The target is a Spx/MgsR family RNA polymerase-binding regulatory protein from a Tissierellia bacterium, and the chain used here may be only one domain of it. Proteins of this family are best known for binding RNA polymerase and changing which genes it transcribes.

Target sequence: MTRLFCIDRCTTCQAAKKDLKERGVAYDSIDLKTDPPTKEELTRWIKQHPRGIAAFFNTSGILYRELDMKTKRKELSEEELVELLSSEGMLVKRPILEYQGEVIVGYKKEMYEDFFDAK

The site is a mixed surface. Its helices supply K70, E110, M111, D114, F115 and D117, its strands supply E102, I104 and V105, and its loops supply H49, P50, R51, T59, K108, A118 and K119. Acidic, basic and greasy patches therefore sit close together, and a binder has to match each with the right kind of side chain.

The binder is a 92-residue helical miniprotein. Most of the mutations below fall on its second helix, with a few in the loops on either side and in the third helix.

Starting design: MSAAEEALREAAKREAAREFVRAARERLRRLRREGVRIDEDEFEEFLDDQFDIAYFKYRRMVRRLGLPPDYDKMIRYLGRAMERILERVRRR

Co-folded model of the target and the binder:
């Protein structure tokens, strides 16, 4: 099933929703704050994403900077980082689209165009 | 896979990466022209977006040729390009 992980009042998430609606792609919207991805979901996504775990951090986010995640990513194991992402949805980059078993992170119109055209 | 098919796949890799490098260099030139100190975290986030755009463009081009993408080769190629650009940003 298609799932879109978002937060409320996120302009980038609204752009992704509009794009999916224009394509006629139905999806379940999941609130990252209350329902961050599970460790199992993150582990699966990390294996397939070309940038691995780096793709899933909201690196320009306030919490990312406050926790000094740039340093922690060098010091902590992948398992520890997955635990943080699964427990703190505000650390997770949004939106995340899971479509037919694949994952795309962030929103740019060109990324969605190339992603769906390759399908 | 024939040598001709590998050459087409290699050309697709280079074309997708060319757009990545062009976008990155253009952004860097604009920031330097403005005279503002570059925020490395924000620039890296921009590069991450451009990386993903180039990666999916490569996949699209190669699949349209009827060929299997060489994801490992594309990822390494983009990674090296990104590394070089980030080093230029860090040296100031």
């Amino acid at each position: 099933m298609t799932r879109l992980f978002c937060i409320d009042r996120c302009t980038t998430c609204q752009a992704a929703k509009k794009d999916l609606k224009e394509r006629g792609v139905a999806y379940d919207s999941i609130d990252l704050k209350t329902d961050p991805p599970t460790k199992e979901e993150l582990t699966r996504w990390i294996k397939q994403h070309p940038r691995g775990i780096a793709a899933f951090f909201n690196t320009s986010g306030i919490l990312y900077r406050e926790l000094d995640m740039k340093t922690k990513r060098k010091e902590l194991s992948e398992e520890e980082l997955v635990e943080l992402l699964s427990s703190e949805g505000m650390l997770v980059k949004r939106p995340i689209l899971e479509y037919q078993g694949e994952v795309i992170v962030g929103y740019k119109k060109e990324m969605y165009e190339d992603f769906f055209d390759a399908k | 896979m024939s040598a001709a098919e590998e050459a087409l796949r290699e050309a697709a890799k280079r074309e997708a990466a060319r757009e990545f490098v062009r976008a990155a260099r253009e952004r860097l030139r604009r920031l330097r022209r403005e005279g503002v100190r570059i925020d490395e975290d924000e620039f890296e986030e921009f590069l991450d977006d451009q990386f993903d755009i180039a990666y999916f463009k490569y996949r699209r081009m190669v699949r349209r040729l009827g060929l299997p993408p060489d994801y490992d080769k594309m990822i390494r190629y983009l990674g090296r390009a990104m590394e070089r650009i980030l080093e230029r940003v860090r040296r100031r």

Everything here is computed, not measured: the complexes are modelled, and each verdict on binding is read from those models. For the starting design, the model does not settle on one way of docking, so its contacts can't be named. Each mutant is built on the best design so far and compared with it.

## Mutant 1: I53L

I53 sits in helix 2 of the binder. With the docking unsettled, there is no reliable view of what it touches. The mutation swaps one greasy side chain for another of the same size but a different branching.

I53L in the binder: likely a poorer binder than the best design so far. I53 stays. L53 has no dependable contacts either, so the structure doesn't explain the drop; a preference for isoleucine's shape is only a possibility.

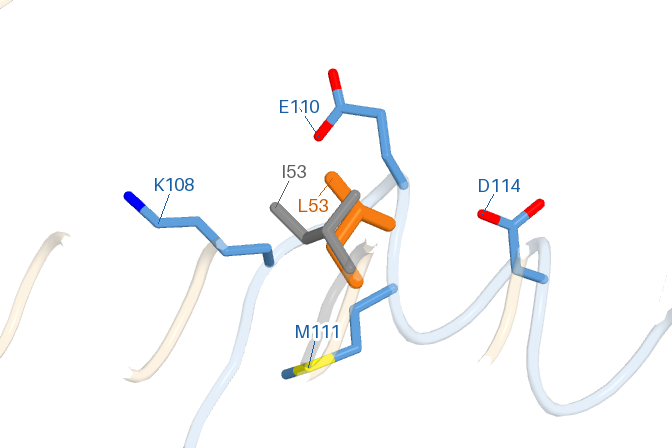
Close-up of I53L, with the old side chain in gray, the new one in orange and target residues K108, E110, M111 and D114 in blue. Dashes in these pictures mark polar contacts in a single prediction; only those that persist from model to model count as bonds in the text.

## Mutant 2: D48W/F56Y/R60I

All three positions are in helix 2, and none has a contact that can be trusted yet. D48W trades a small acid for a large aromatic, F56Y adds a hydroxyl to a ring, and R60I replaces a positive charge with a greasy side chain.

Re: D48W/F56Y/R60I on this binder — it is predicted to bind the target more loosely, and none of the three is kept. The docking remains unsettled. Losing the charge of R60 may hurt against a site that carries several acids, but the mutations come together and the blame can't be divided.

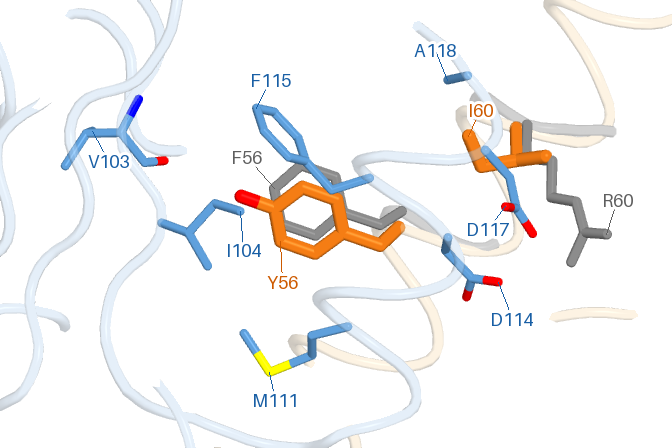
Close-up of F56Y and R60I, with target residues V103, I104, M111, D114, F115, D117 and A118.

## Mutant 3: D39W

D39 lies in the loop just before helix 2, again with no contact that can be read. The mutation replaces a small acid with the largest aromatic side chain.

When you put D39W into the binder, predicted affinity for the target holds. The best design so far keeps D39. So large a change with so little effect suggests that this position matters little to binding, though no settled contact is there to confirm it.

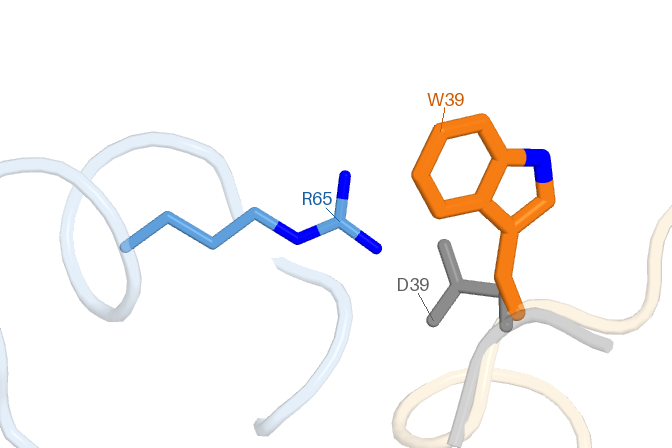
Close-up of D39W, with target residue R65.

## Mutant 4: D48N

D48 returns, this time as a single mutation. Its contacts in the starting design are unknown. Asparagine is almost the same size as aspartate but carries no charge.

The D48N variant's engagement with the target likely intensifies, and by a large margin, so N48 is carried forward. The model now settles on a docked position, with N48 resting against the target's R51. That one contact doesn't account for so big a gain, especially as the lost negative charge might have been expected to suit an arginine.

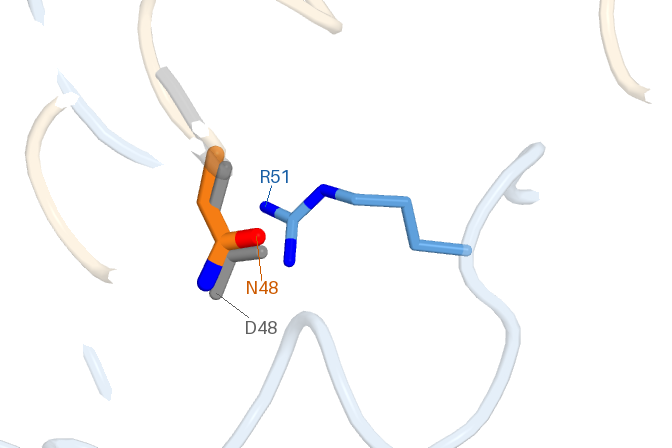
Close-up of D48N, with target residue R51.

## Mutant 5: D39E

With the docking settled, D39 can be judged again: it makes no lasting contact with the target. Glutamate keeps the negative charge and is slightly longer.

D39E in the binder: likely on par with the best design so far, which keeps D39. E39 finds no lasting contact either, which probably explains why little changes.

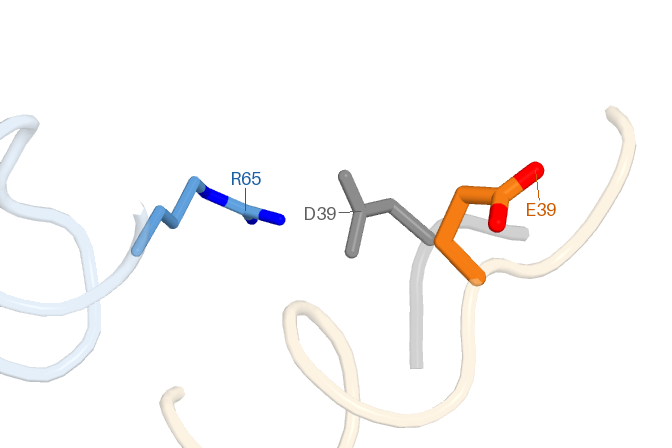
Close-up of D39E, with target residue R65.

## Mutant 6: D41Q/I53N/I75E

In the best design so far, D41 forms a salt bridge with the target's K70, I53 lies against K108 and M111, and I75 in helix 3 lies against P50. The mutations remove the charge at 41 and put polar or charged side chains at the two greasy positions.

Re: D41Q/I53N/I75E on this binder — it is predicted to bind the target far more loosely, and all three are dropped. The settled docking is lost. The likely reason is that a charge pair and two greasy contacts are weakened at once, though the share of each is unknown.

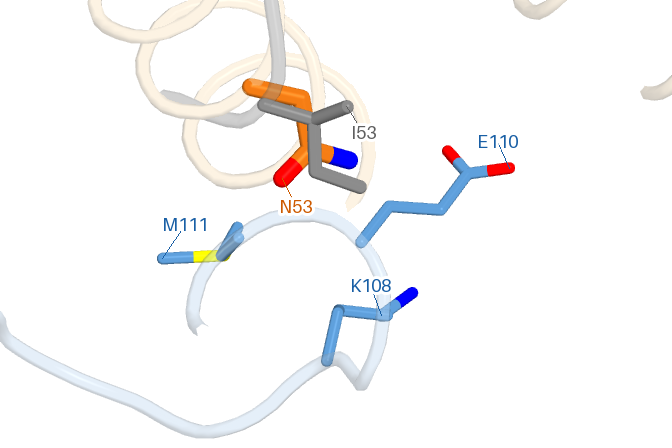
Close-up of I53N, with target residues K108, E110 and M111.

## Mutant 7: D39W/D41W/I53W

Here three tryptophans go in together. D39 touches nothing lasting, D41 pairs with the target's K70, and I53 covers K108 and M111.

When you put D39W/D41W/I53W into the binder, predicted affinity for the target falls sharply, and the original residues stay. Again the model finds no dependable docking. Tryptophan can't replace the charge of D41 and is much bulkier than I53, so either change could be responsible.

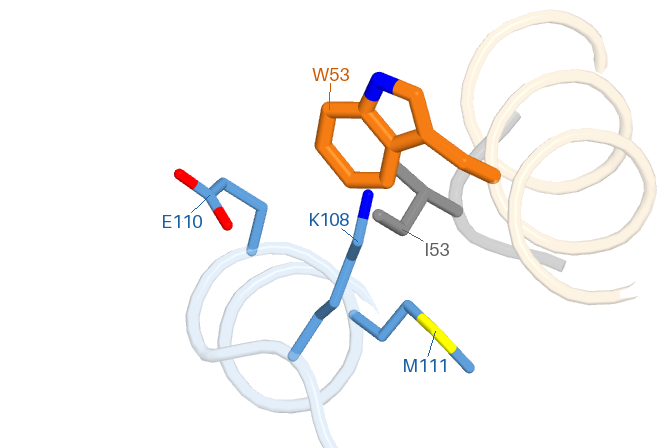
Close-up of I53W, with target residues K108, E110 and M111.

## Mutant 8: I53M

I53 now changes alone, starting from its contacts with the target's K108 and M111. Methionine is also greasy, but longer and more flexible.

The I53M variant's engagement with the target likely fades, so I53 stays. Yet M53 keeps both contacts and adds E110, while the binder's D41 gains a salt bridge with the target's R65. The contacts don't explain the loss.

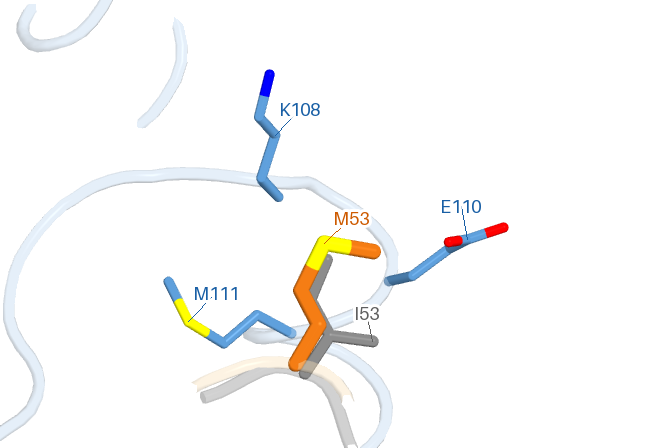
Close-up of I53M, with target residues K108, E110 and M111.

## Mutant 9: F56N

F56, in helix 2, lies against the target's I104 and F115, a greasy pair. Asparagine is much smaller and polar.

F56N in the binder: likely a far poorer binder than the best design so far, and F56 stays. No dependable docking remains. Asparagine is probably too short to cover the surface that phenylalanine covers.

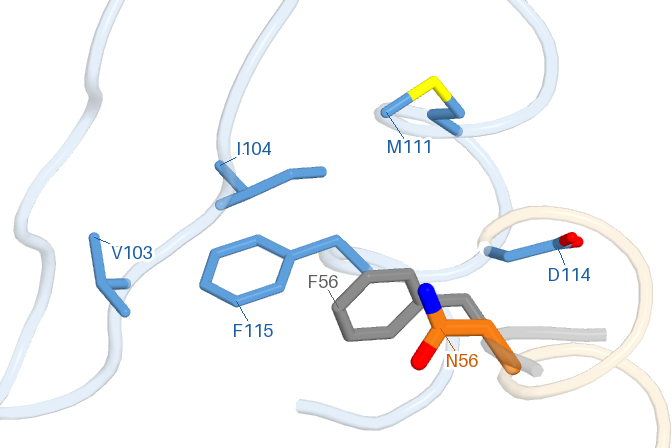
Close-up of F56N, with target residues V103, I104, M111, D114 and F115.

## Mutant 10: F56Q/P68T

F56 still covers the target's I104 and F115. P68, in the loop between helices 2 and 3, has no lasting contact. Glutamine is polar like asparagine, but longer.

Re: F56Q/P68T on this binder — it is predicted to bind the target more tightly, and both mutations are carried forward. Q56 holds on to I104 and F115 and also reaches M111, while T68 still touches nothing lasting. Glutamine's extra length may be what keeps this surface covered, but the two mutations aren't tested apart.

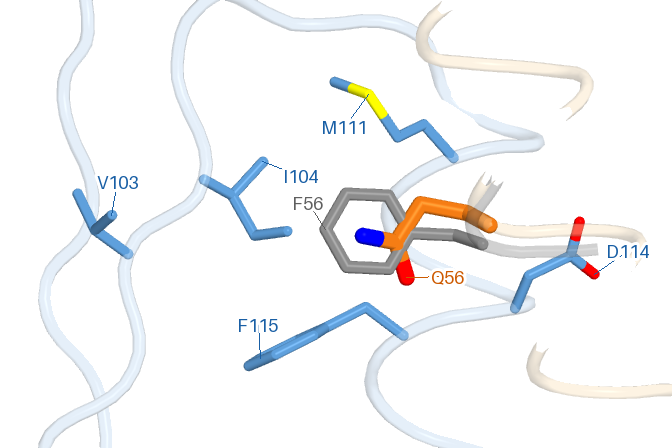
Close-up of F56Q, with target residues V103, I104, M111, D114 and F115.

## Mutant 11: E45D/Y55F/R64L

All three residues are in helix 2. E45 forms a salt bridge with the target's K93, Y55 lies against P50, and R64 forms a salt bridge with D117. The mutations shorten an acid, remove a hydroxyl and replace a charged side chain with a greasy one.

When you put E45D/Y55F/R64L into the binder, predicted affinity for the target rises, and all three are carried forward. D45 now hydrogen-bonds to T59, F55 keeps its place against P50, and L64 makes only slight contact with D117. Two salt bridges disappear, so the contacts don't explain the gain, and no single mutation can claim it.

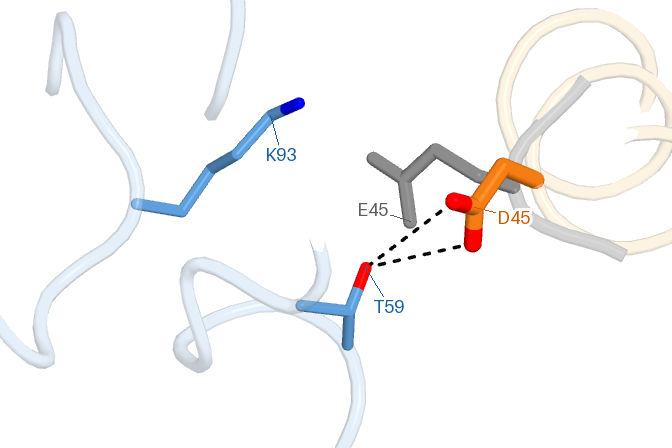
Close-up of E45D, with target residues T59 and K93.

## Mutant 12: Q56Y

Q56 covers the target's I104, M111 and F115. Tyrosine brings back an aromatic ring, with a hydroxyl at its end.

The Q56Y variant's engagement with the target likely fades, and Q56 stays. Y56 touches the same three residues, and the binder even gains salt bridges from D39 and D41 to R65 and from D49 to K93. Nothing in these contacts accounts for the loss.

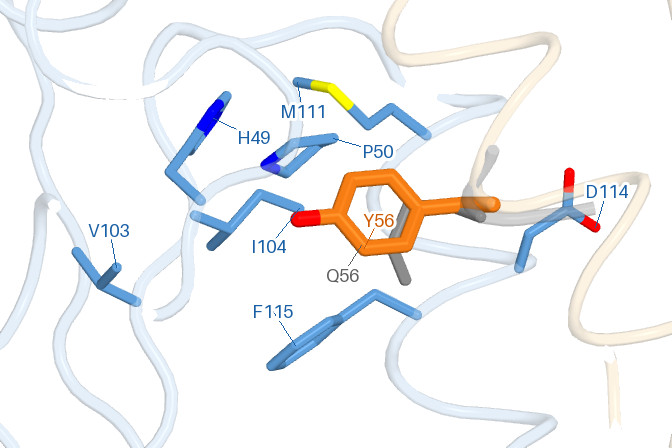
Close-up of Q56Y, with target residues H49, P50, V103, I104, M111, D114 and F115.

## Mutant 13: F51W/Q56H

F51 lies against the target's P50 and R51, and Q56 against I104, M111 and F115. The mutations enlarge one aromatic and put a smaller ring at 56.

F51W/Q56H in the binder: likely a far poorer binder than the best design so far, and neither mutation is kept. W51 touches the same residues as before. H56 keeps M111 and gains D114, partly through a hydrogen bond, but gives up I104 and F115. Elsewhere, D39 pairs with R65 and D45 turns to S60, while R59 loses its salt bridge with E102 and R60 loses its contacts with D114 and D117. Those lost charge pairs probably contribute, whichever mutation causes them.

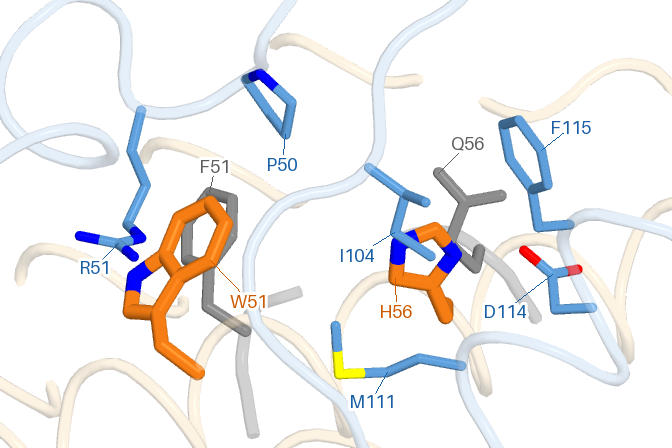
Close-up of Q56H and F51W, with target residues P50, R51, I104, M111, D114 and F115.

## Mutant 14: L64N

L64, near the end of helix 2, makes only slight contact with the target's D117. Asparagine is similar in size but polar.

Re: L64N on this binder — it is predicted to bind the target more tightly, and N64 is carried forward. Its side chain hydrogen-bonds to the backbone of D117 and K119 and rests against K119. R59 also gains contact with F115, and R63 a salt bridge with E102. The likely reason is that asparagine can form hydrogen bonds where leucine cannot.

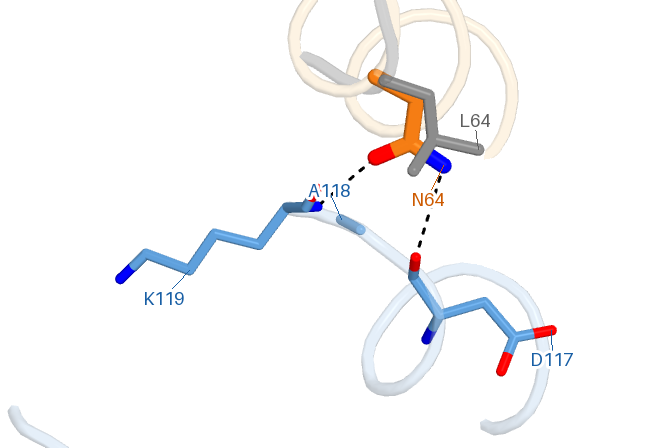
Close-up of L64N, with target residues D117, A118 and K119.

## Mutant 15: G79A

G79 is in helix 3 and has no lasting contact with the target. Alanine adds a single methyl group.

When you put G79A into the binder, predicted affinity for the target holds, and the best design so far keeps G79. A79 touches nothing lasting either, which fits the lack of effect.

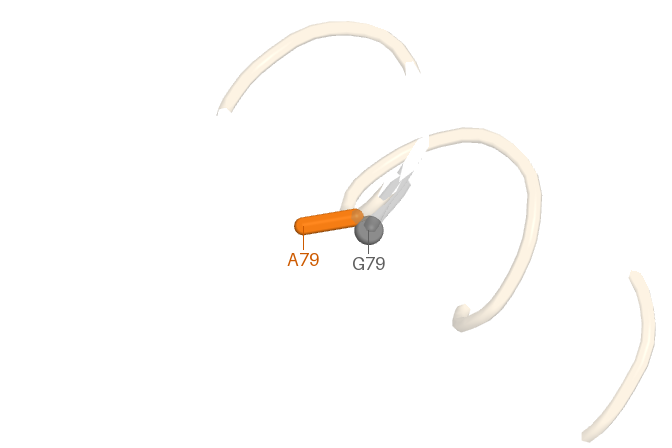
Close-up of G79A, with no target residue close enough to be drawn.

## Mutant 16: Q56Y

The same mutation is tried again, now with N64 in place. Q56 still covers the target's I104, M111 and F115.

The Q56Y variant's engagement with the target likely fades, this time by a large margin, and Q56 stays. Y56 keeps all three contacts and adds a hydrogen bond to the backbone of V103. D39 and D41 pair with R65, and E40 with K70. In exchange, D45 loses T59, F51 loses P50 and R59 loses F115. The bulkier ring may disturb these neighbors, at a cost its own contacts don't repay.

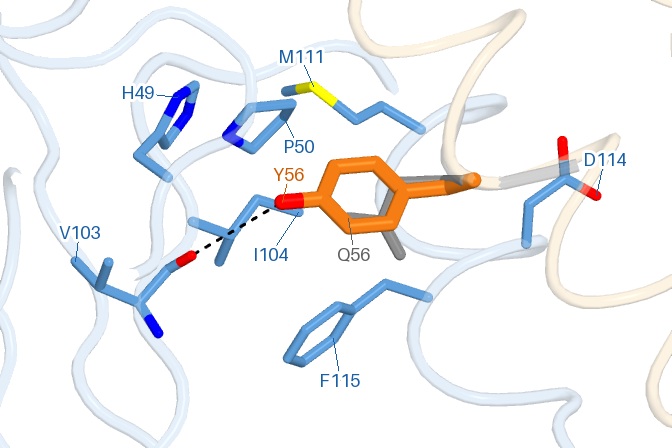
Close-up of Q56Y, with target residues H49, P50, V103, I104, M111, D114 and F115.

## The overall best

The overall best is the design from the L64N mutant. It differs from the start by E45D, D48N, Y55F, F56Q, R64N and P68T, and is predicted to bind far better than the starting design, with a confidently modelled interface.

Final design: MSAAEEALREAAKREAAREFVRAARERLRRLRREGVRIDEDEFEDFLNDQFDIAFQKYRRMVRNLGLTPDYDKMIRYLGRAMERILERVRRR

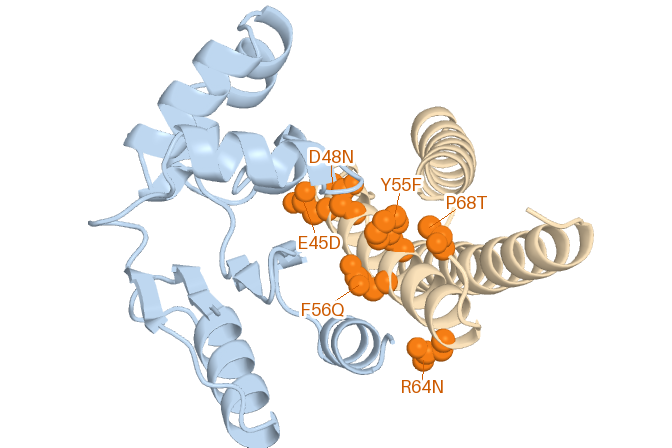
The whole final complex, with the target in pale blue, the binder in pale orange and the side chains that differ from the start as orange spheres.

## What this target wants from a binder

The predictions favor a second helix that matches the target patch by patch. Against the acids E102 and D114, it wants positive side chains, supplied by K57, R59, R60 and R63. Against the bases K70, R51 and K108, it wants acids, supplied by D41, D52 and D49. Most of these pairs are seen only in the models, and 41 and 60 change only alongside other positions.

Around P50, the predictions favor greasy side chains: F51, F55 and I75. Position 53, beside K108, favors isoleucine. Leucine and methionine each do worse there alone, and asparagine and tryptophan appear only in combinations that do far worse.

Position 56 faces I104, M111 and F115 and favors a side chain that is long, polar and not aromatic. Glutamine is the best found, though it arrives together with P68T. Asparagine does far worse, and tyrosine loses both times it replaces glutamine. Keeping the contacts at 56 is therefore not enough.

Uncharged asparagine is favored at 48, and also at 64, where it reaches the target's backbone. D45 suits T59, but its own share of the gain is unknown. Positions 39 and 79 make no lasting contact in the final design and seem to offer little to gain.

What to avoid is a tyrosine at 56, a short polar side chain there, and any swap of I53 tried so far. More contacts don't always mean a better prediction: several mutants gain salt bridges and still fall behind.